The target was an anti-sigma factor antagonist from Nonomuraea, possibly a single domain of it.

Target sequence: MIVRPDGEGTVLLAGELDTLGARVLREHLESWFLRPSGRRLVLDASAVTFMDVAGLRVLVWAHERLGESGGELVLRRPAHPVLRLLDVCGPHGLVIDLD

Starting minibinder: SFEDLWKKLIEKLEKNKDPKRLKSDFKALLRKGVPRSEDYKVAKKQADKVFERIIKNSEDNGGKVVLDEEIKEDLEDLYEFLLKVLN

The predicted pose of the binder on its target:
Amino acid sequence: MIVRPDGEGTVLLAGELDTLGARVLREHLESWFLRPSGRRLVLDASAVTFMDVAGLRVLVWAHERLGESGGELVLRRPAHPVLRLLDVCGPHGLVIDLD
Amino acid sequence: SFEDLWKKLIEKLEKNKDPKRLKSDFKALLRKGVPRSEDYKVAKKQADKVFERIIKNSEDNGGKVVLDEEIKEDLEDLYEFLLKVLN
């Protein structure tokens, strides 16, 4: 799992968002949340090739954490494996941007 | 019912039944019970990961099965996913 900042408020995700990938993402986002940050975080998921329930749990955690501070999480361009898991495990409340 | 099968799986693990055999039996269940191949791939990978950890912990503890918090969380995640994708 690769987590890479890509400008203000955007983070690129690549690889597998499984238990290990979820821990990597959570650690990165915990560091992100310590800073005075903008109201919008975009997670670009176009290069995520696999996701399981552990990955979904981290996304929901981040969504709720941003909501507590008046912010917004957007999951951008999720590929089919991510979309399928979201469909199976709904409702999840995540904001999806397919553009 | 799947709930009953799951409870028996957990009981066998807690009673130190052979986790390698349980892994094999459980994966055979997944192949027959999960209708969509993409859902089977997710369930199989989740099952492989959690059983690999159970087996390793058993080897590190003289053959005794130890279900730590991480394993229990992974088992619950697998259970919740399977509730939604088994027929």

Nothing was measured in the lab, so every structure and outcome here is a computed prediction.

## Mutant 1

Against Glu73Gln/Asp77Leu, the starting design was predicted to remain by far the better binder. Both acids, on binder helix 4, had formed salt bridges with target Arg57, and Asp77 also lay against target Val53. The mutant could not be placed reliably, perhaps because it neutralized both partners of that arginine.

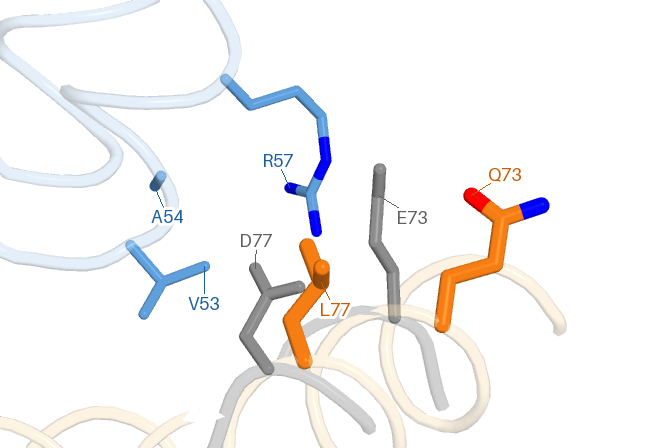
Glu73Gln/Asp77Leu overlaid on the earlier pose near target Val53, Ala54 and Arg57, with old side chains gray, new ones orange and target residues blue. Dashes in these pictures mark polar contacts in a single prediction; the text counts only contacts that most of the models share.

## Mutant 2

Under Glu38Asp/Glu73Ser, predicted binding was essentially unaffected, and neither change was kept. On binder helix 3, the shorter Asp38 retained a hydrogen bond to target His80 but lost the salt bridge to target Arg84. Ser73 let go of target Arg57. Both bridges seemed dispensable, possibly because binder Asp39 and Asp77 served the same arginines.

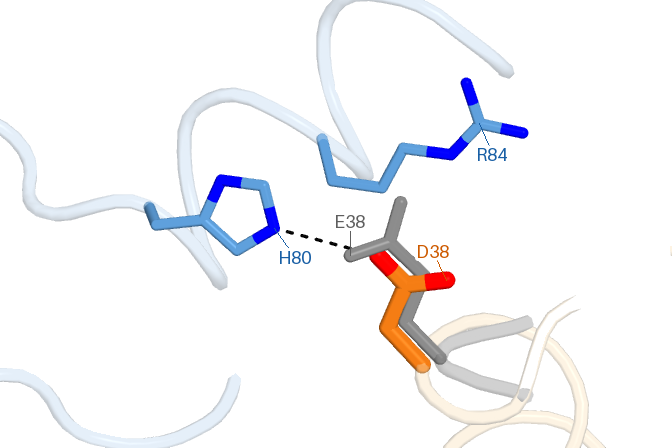
Glu38Asp beside target His80 and Arg84.

## Mutant 3

Next came Lys45Met/Phe81Met, which greatly worsened predicted binding. Binder Lys45 had paired with target Glu16 and rested on Phe50, while binder Phe81 covered target Val53, Leu85 and Val88. A charge and a rigid ring disappeared together, and no dependable pose emerged to show which mattered.

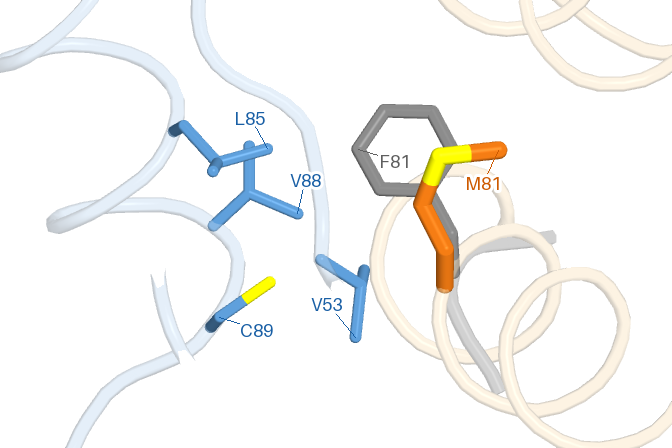
Phe81Met overlaid on the earlier pose near target Val53, Leu85, Val88 and Cys89.

## Mutant 4

With Glu70Leu, the binder was expected to bind about as tightly, and the running best stood. On helix 4, a salt bridge to target Arg23 gave way to packing against that residue. New polar contacts with target Glu16 and Thr19 may have helped offset the loss.

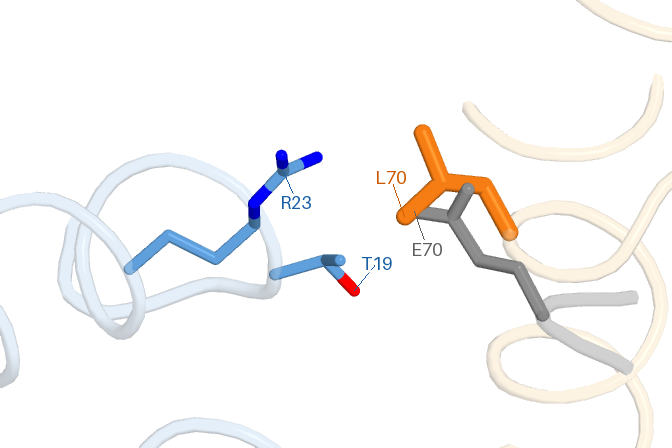
Glu70Leu beside target Thr19 and Arg23.

## Mutant 5

Once Lys45Arg went in, the running best was outperformed in predicted binding, and the change was carried forward. The helix 3 arginine kept lysine's contacts with target Glu16 and Phe50 and added a salt bridge to target Asp18. Its broad guanidinium group probably suited this pair of loop acids.

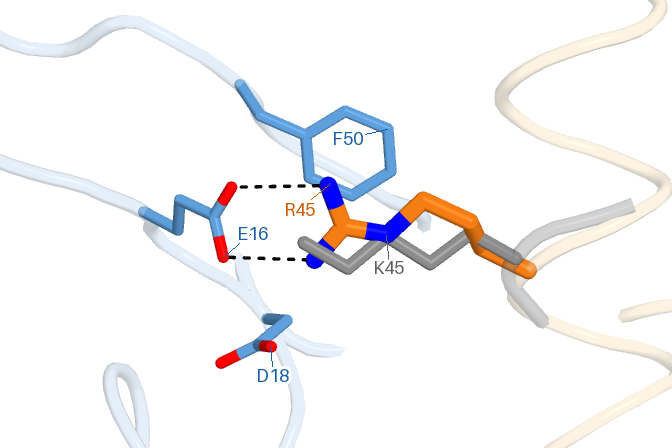
Lys45Arg beside target Glu16, Asp18 and Phe50.

## Mutant 6

Under Arg53Tyr/Glu73Trp, predicted binding was worse. Binder Arg53 had sat near the like charge of target Arg23, and the tyrosine only grazed target Leu20. Trp73 gave up the salt bridge to target Arg57 and scarcely met it. Any relief of repulsion apparently fell short, with neither ring finding much to cover.

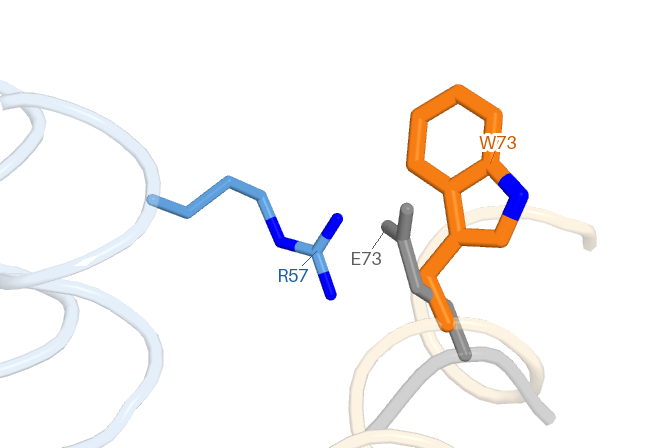
Glu73Trp beside target Arg57.

## Mutant 7

Glu73Asp/Asp77Tyr lowered predicted binding sharply and left no reliable pose. Binder position 73 stayed acidic but shortened, while position 77 traded its bridge to target Arg57 for a bulky ring. Together with mutant 1, this hinted that Asp77 mattered, though it was never changed alone.

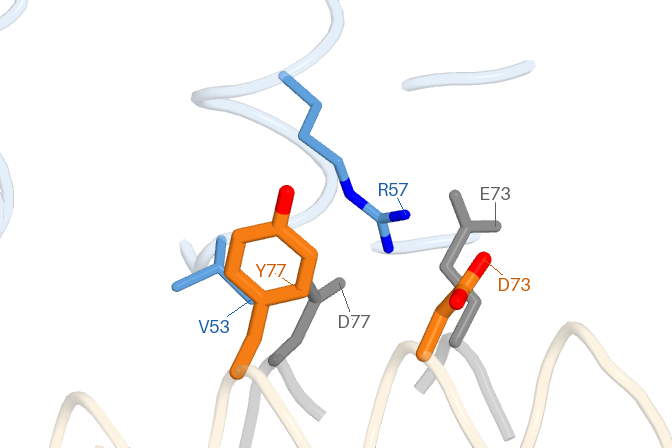
Glu73Asp/Asp77Tyr near target Val53 and Arg57.

## Mutant 8

With Lys41Arg/Gln46Lys, the binder was expected to bind far less tightly. On helix 3, Lys41 had only brushed target Phe50, and Gln46 had leaned on target Asp52. Lysine might have complemented that acid, but the mutant had no trustworthy pose, and the old contacts did not explain why.

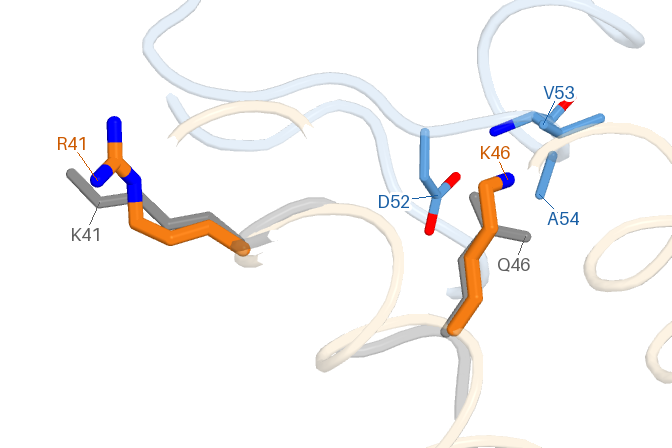
Lys41Arg/Gln46Lys overlaid on the earlier pose near target Asp52, Val53 and Ala54.

## Mutant 9

Given Lys49Ser/Asp74Asn, the model predicted a better binder than the running best, and both changes were kept. Binder Lys49 had engaged target Thr19 and Asp52. The serine nestled against target Phe50 and hydrogen-bonded to Asp52. Binder Asn74, unlike the unengaged aspartate, hydrogen-bonded to target Thr19 and Arg57.

Binder Gln46 also reached the backbone of target Met51 and Val53, while binder contacts with target His80 and Arg84 thinned. The smaller residue at 49 may have let helix 3 settle closer, but neither change was isolated.

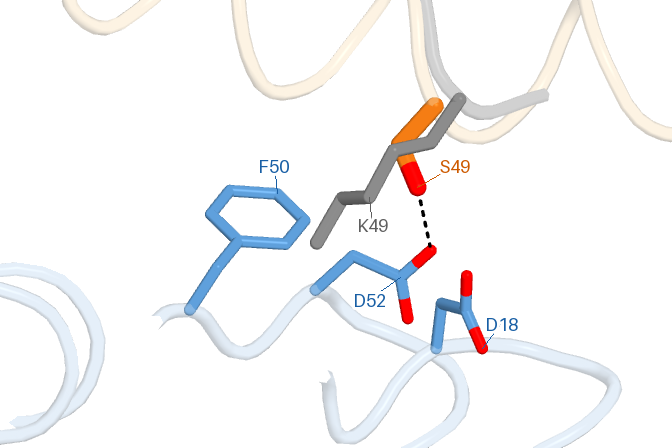
Lys49Ser near target Asp18, Phe50 and Asp52, with the old binder overlaid on the new pose.

## Mutant 10

Under Asp39Asn/Ser49Thr, predicted binding was much worse. Binder Asn39 reduced a salt bridge with target Arg84 to a hydrogen bond. Binder Thr49 left target Phe50 and Asp52 for Thr19, and binder Gln46 lost its bonds to the target backbone. The missing charge, the added methyl group or both could have been responsible.

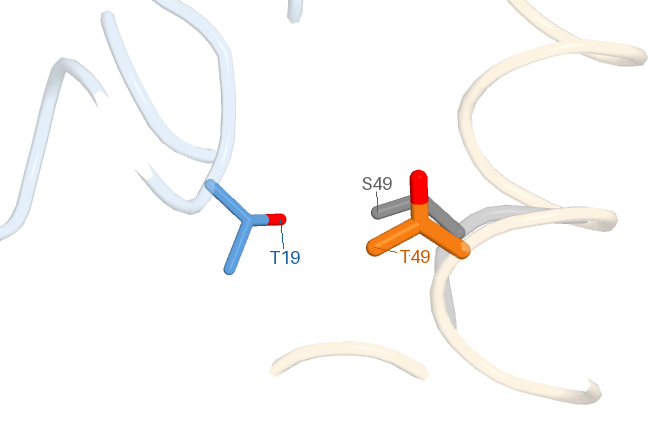
Ser49Thr near target Thr19, with the old binder overlaid on the new pose.

## Mutant 11

Then came Arg45Ile/Glu73Tyr, which steeply reduced predicted binding and could not be positioned with confidence. Binder Arg45 had rested on target Phe50, and binder Glu73 had paired with target Arg57. As in mutant 3, a nonpolar residue at 45 accompanied a large drop, suggesting that the nearby target acids favored a positive charge.

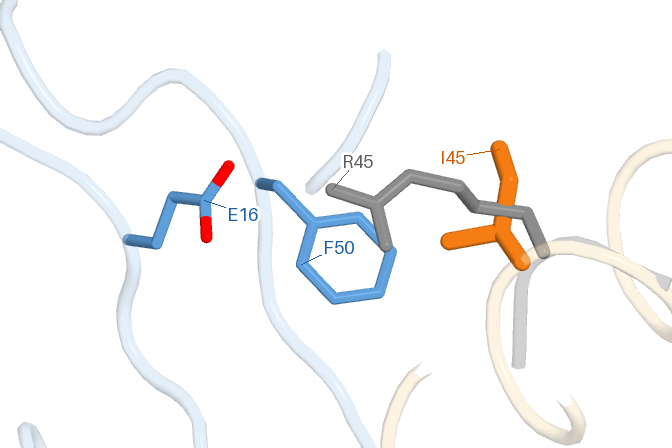
Arg45Ile overlaid on the earlier pose near target Glu16 and Phe50.

## Mutant 12

With Glu38Asp/Val50Ile, the binder was expected to bind more tightly, and this became the running best. Binder Glu38 had by now lost steady contact, and Asp38 only skimmed target Arg84. Binder Val50 had brushed target Asp52 and Val53, whereas Ile50 held no steady contact. The pose shifted, returning binder Arg36 to target Arg84, but the contacts offered no clear reason for the gain.

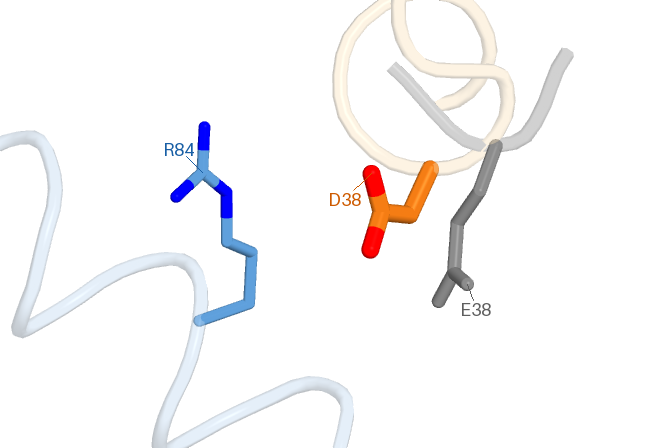
Glu38Asp near target Arg84, with the old binder overlaid on the new pose.

## Mutant 13

Against Asp38Gln/Asp39Trp, the running best was predicted to be much the stronger binder. Binder position 38 stayed marginal. Binder Trp39 spread over target Arg84, Leu85 and Val88 but surrendered the salt bridge to Arg84. The extra packing apparently could not replace the lost charge.

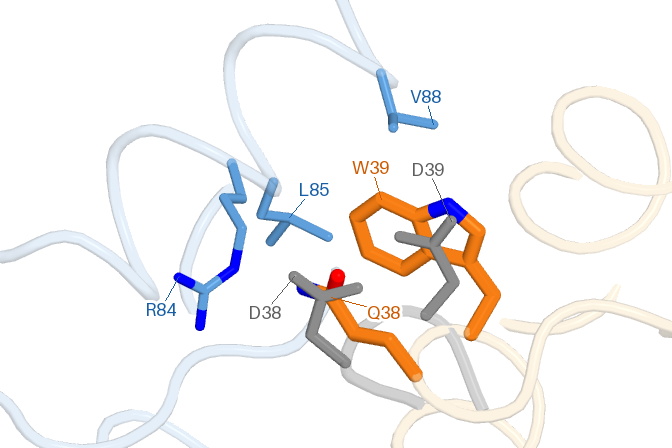
Asp38Gln/Asp39Trp beside target Arg84, Leu85 and Val88.

## Mutant 14

Under Arg36Gln/Asp39Trp, predicted binding was far worse. Gln36, in a binder loop, removed a like charge beside target Arg84 and lost contact. Trp39 packed as in mutant 13, and binder Asp38 took over the bridge to Arg84 without rescuing the design. Three mutants now pointed to Asp39, although each carried a second change.

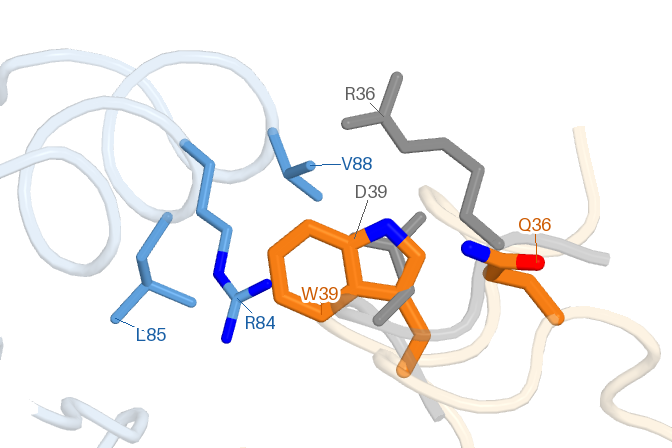
Arg36Gln/Asp39Trp near target Arg84, Leu85 and Val88.

## Mutant 15

Val42Leu/Glu73Gln weakened predicted binding. Binder Leu42 kept valine's contacts with target Phe50 and Asp52 and reached target Leu85, while binder Gln73 touched target Arg57 without a salt bridge. Binder Gln46 lost target Val53, and binder Ser49 lost a hydrogen bond to target Thr19. Since mutant 2 had tolerated a neutral residue at 73, the larger leucine may have disturbed helix 3.

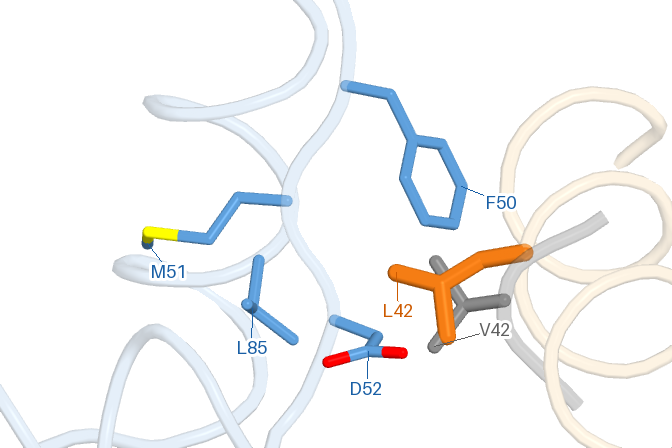
Val42Leu beside target Phe50, Met51, Asp52 and Leu85.

## Mutant 16

With Phe81Leu, the binder was expected to bind about as tightly, and phenylalanine was retained. The leucine still covered target Leu85, Val88 and Cys89 but no longer reached Val53. The pose shifted, bringing binder Val42 onto target Arg84 and Val88. This hydrophobic patch evidently did not require an aromatic ring.

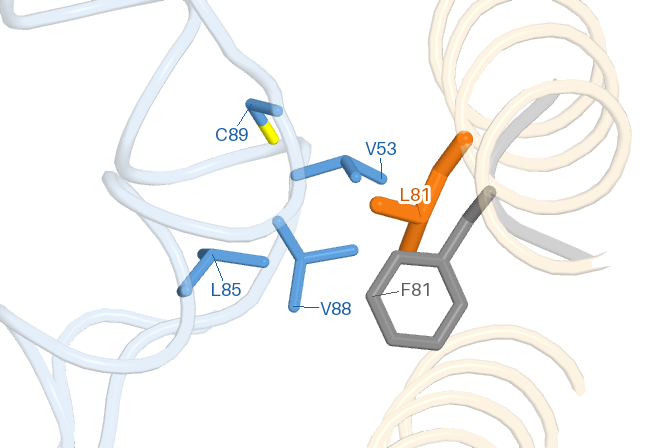
Phe81Leu beside target Val53, Leu85, Val88 and Cys89.

## Mutant 17

With Ile71Ala/Val85Leu in place, the running best was overtaken in predicted binding, and both helix 4 changes were kept. Binder position 71 had no steady target contact before or after, and binder Leu85 lay against target Val88 as valine had. The pose shifted, so binder Gln46 and Ser49 regained target Phe50, Gln46 bonded again to the Met51 backbone, and binder Arg36 left target Arg84. The gain may have come from this reseating, with neither change tested alone.

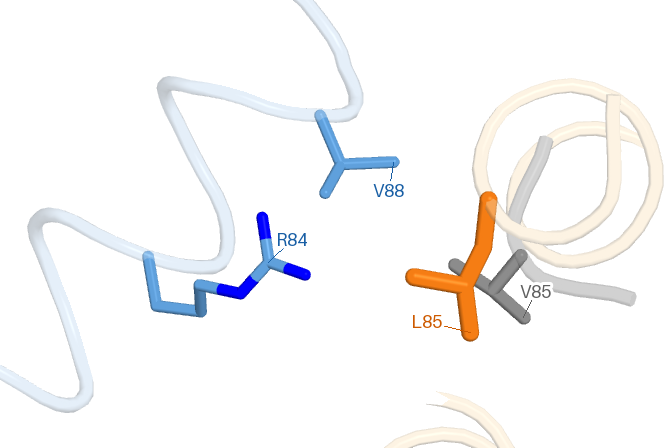
Val85Leu near target Arg84 and Val88.

## The final design

Mutant 17 was the overall best, with a confidently modelled interface and far better predicted binding than the start. It carried Glu38Asp/Lys45Arg/Lys49Ser/Val50Ile/Ile71Ala/Asp74Asn/Val85Leu.

Final sequence: SFEDLWKKLIEKLEKNKDPKRLKSDFKALLRKGVPRSDDYKVAKRQADSIFERIIKNSEDNGGKVVLDEEAKENLEDLYEFLLKLLN

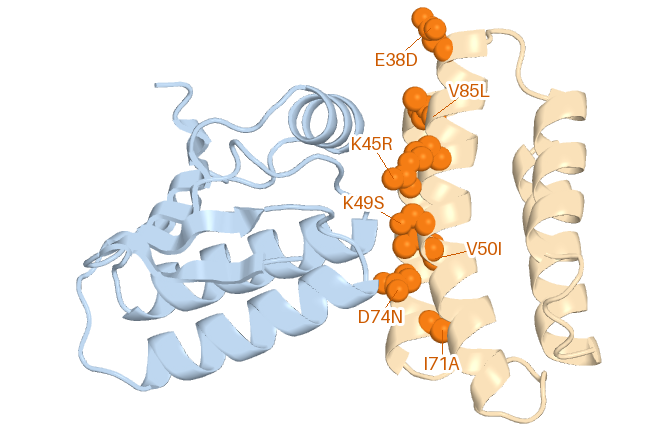
The final complex, with the target pale blue, the binder pale orange and side chains that differ from the start as orange spheres.

## What the target wants

The predictions favored aspartates at binder positions 39 and 77, facing target Arg84 and Arg57, and arginine at 45, beside target Glu16 and Phe50. Lys45Arg was the only gain traced to a single change. They also favored polar, neutral partners: Gln46 and a small Ser49 along the target's Phe50 to Asp52 loop, and Asn74 between target Thr19 and Arg57.

The hydrophobic patch of target Val53, Leu85, Val88 and Cys89 suited phenylalanine or leucine at binder position 81, flanked by binder Ile50 and Leu85. The salt bridges from binder positions 38, 70 and 73 appeared more negotiable.

The predictions disfavored mutants that removed the charge at binder positions 39, 45 or 77, put aromatic rings at 73, placed lysine at 46, or enlarged Val42 or Ser49. All of these warnings came from paired changes, so the blame on any one residue remained an inference.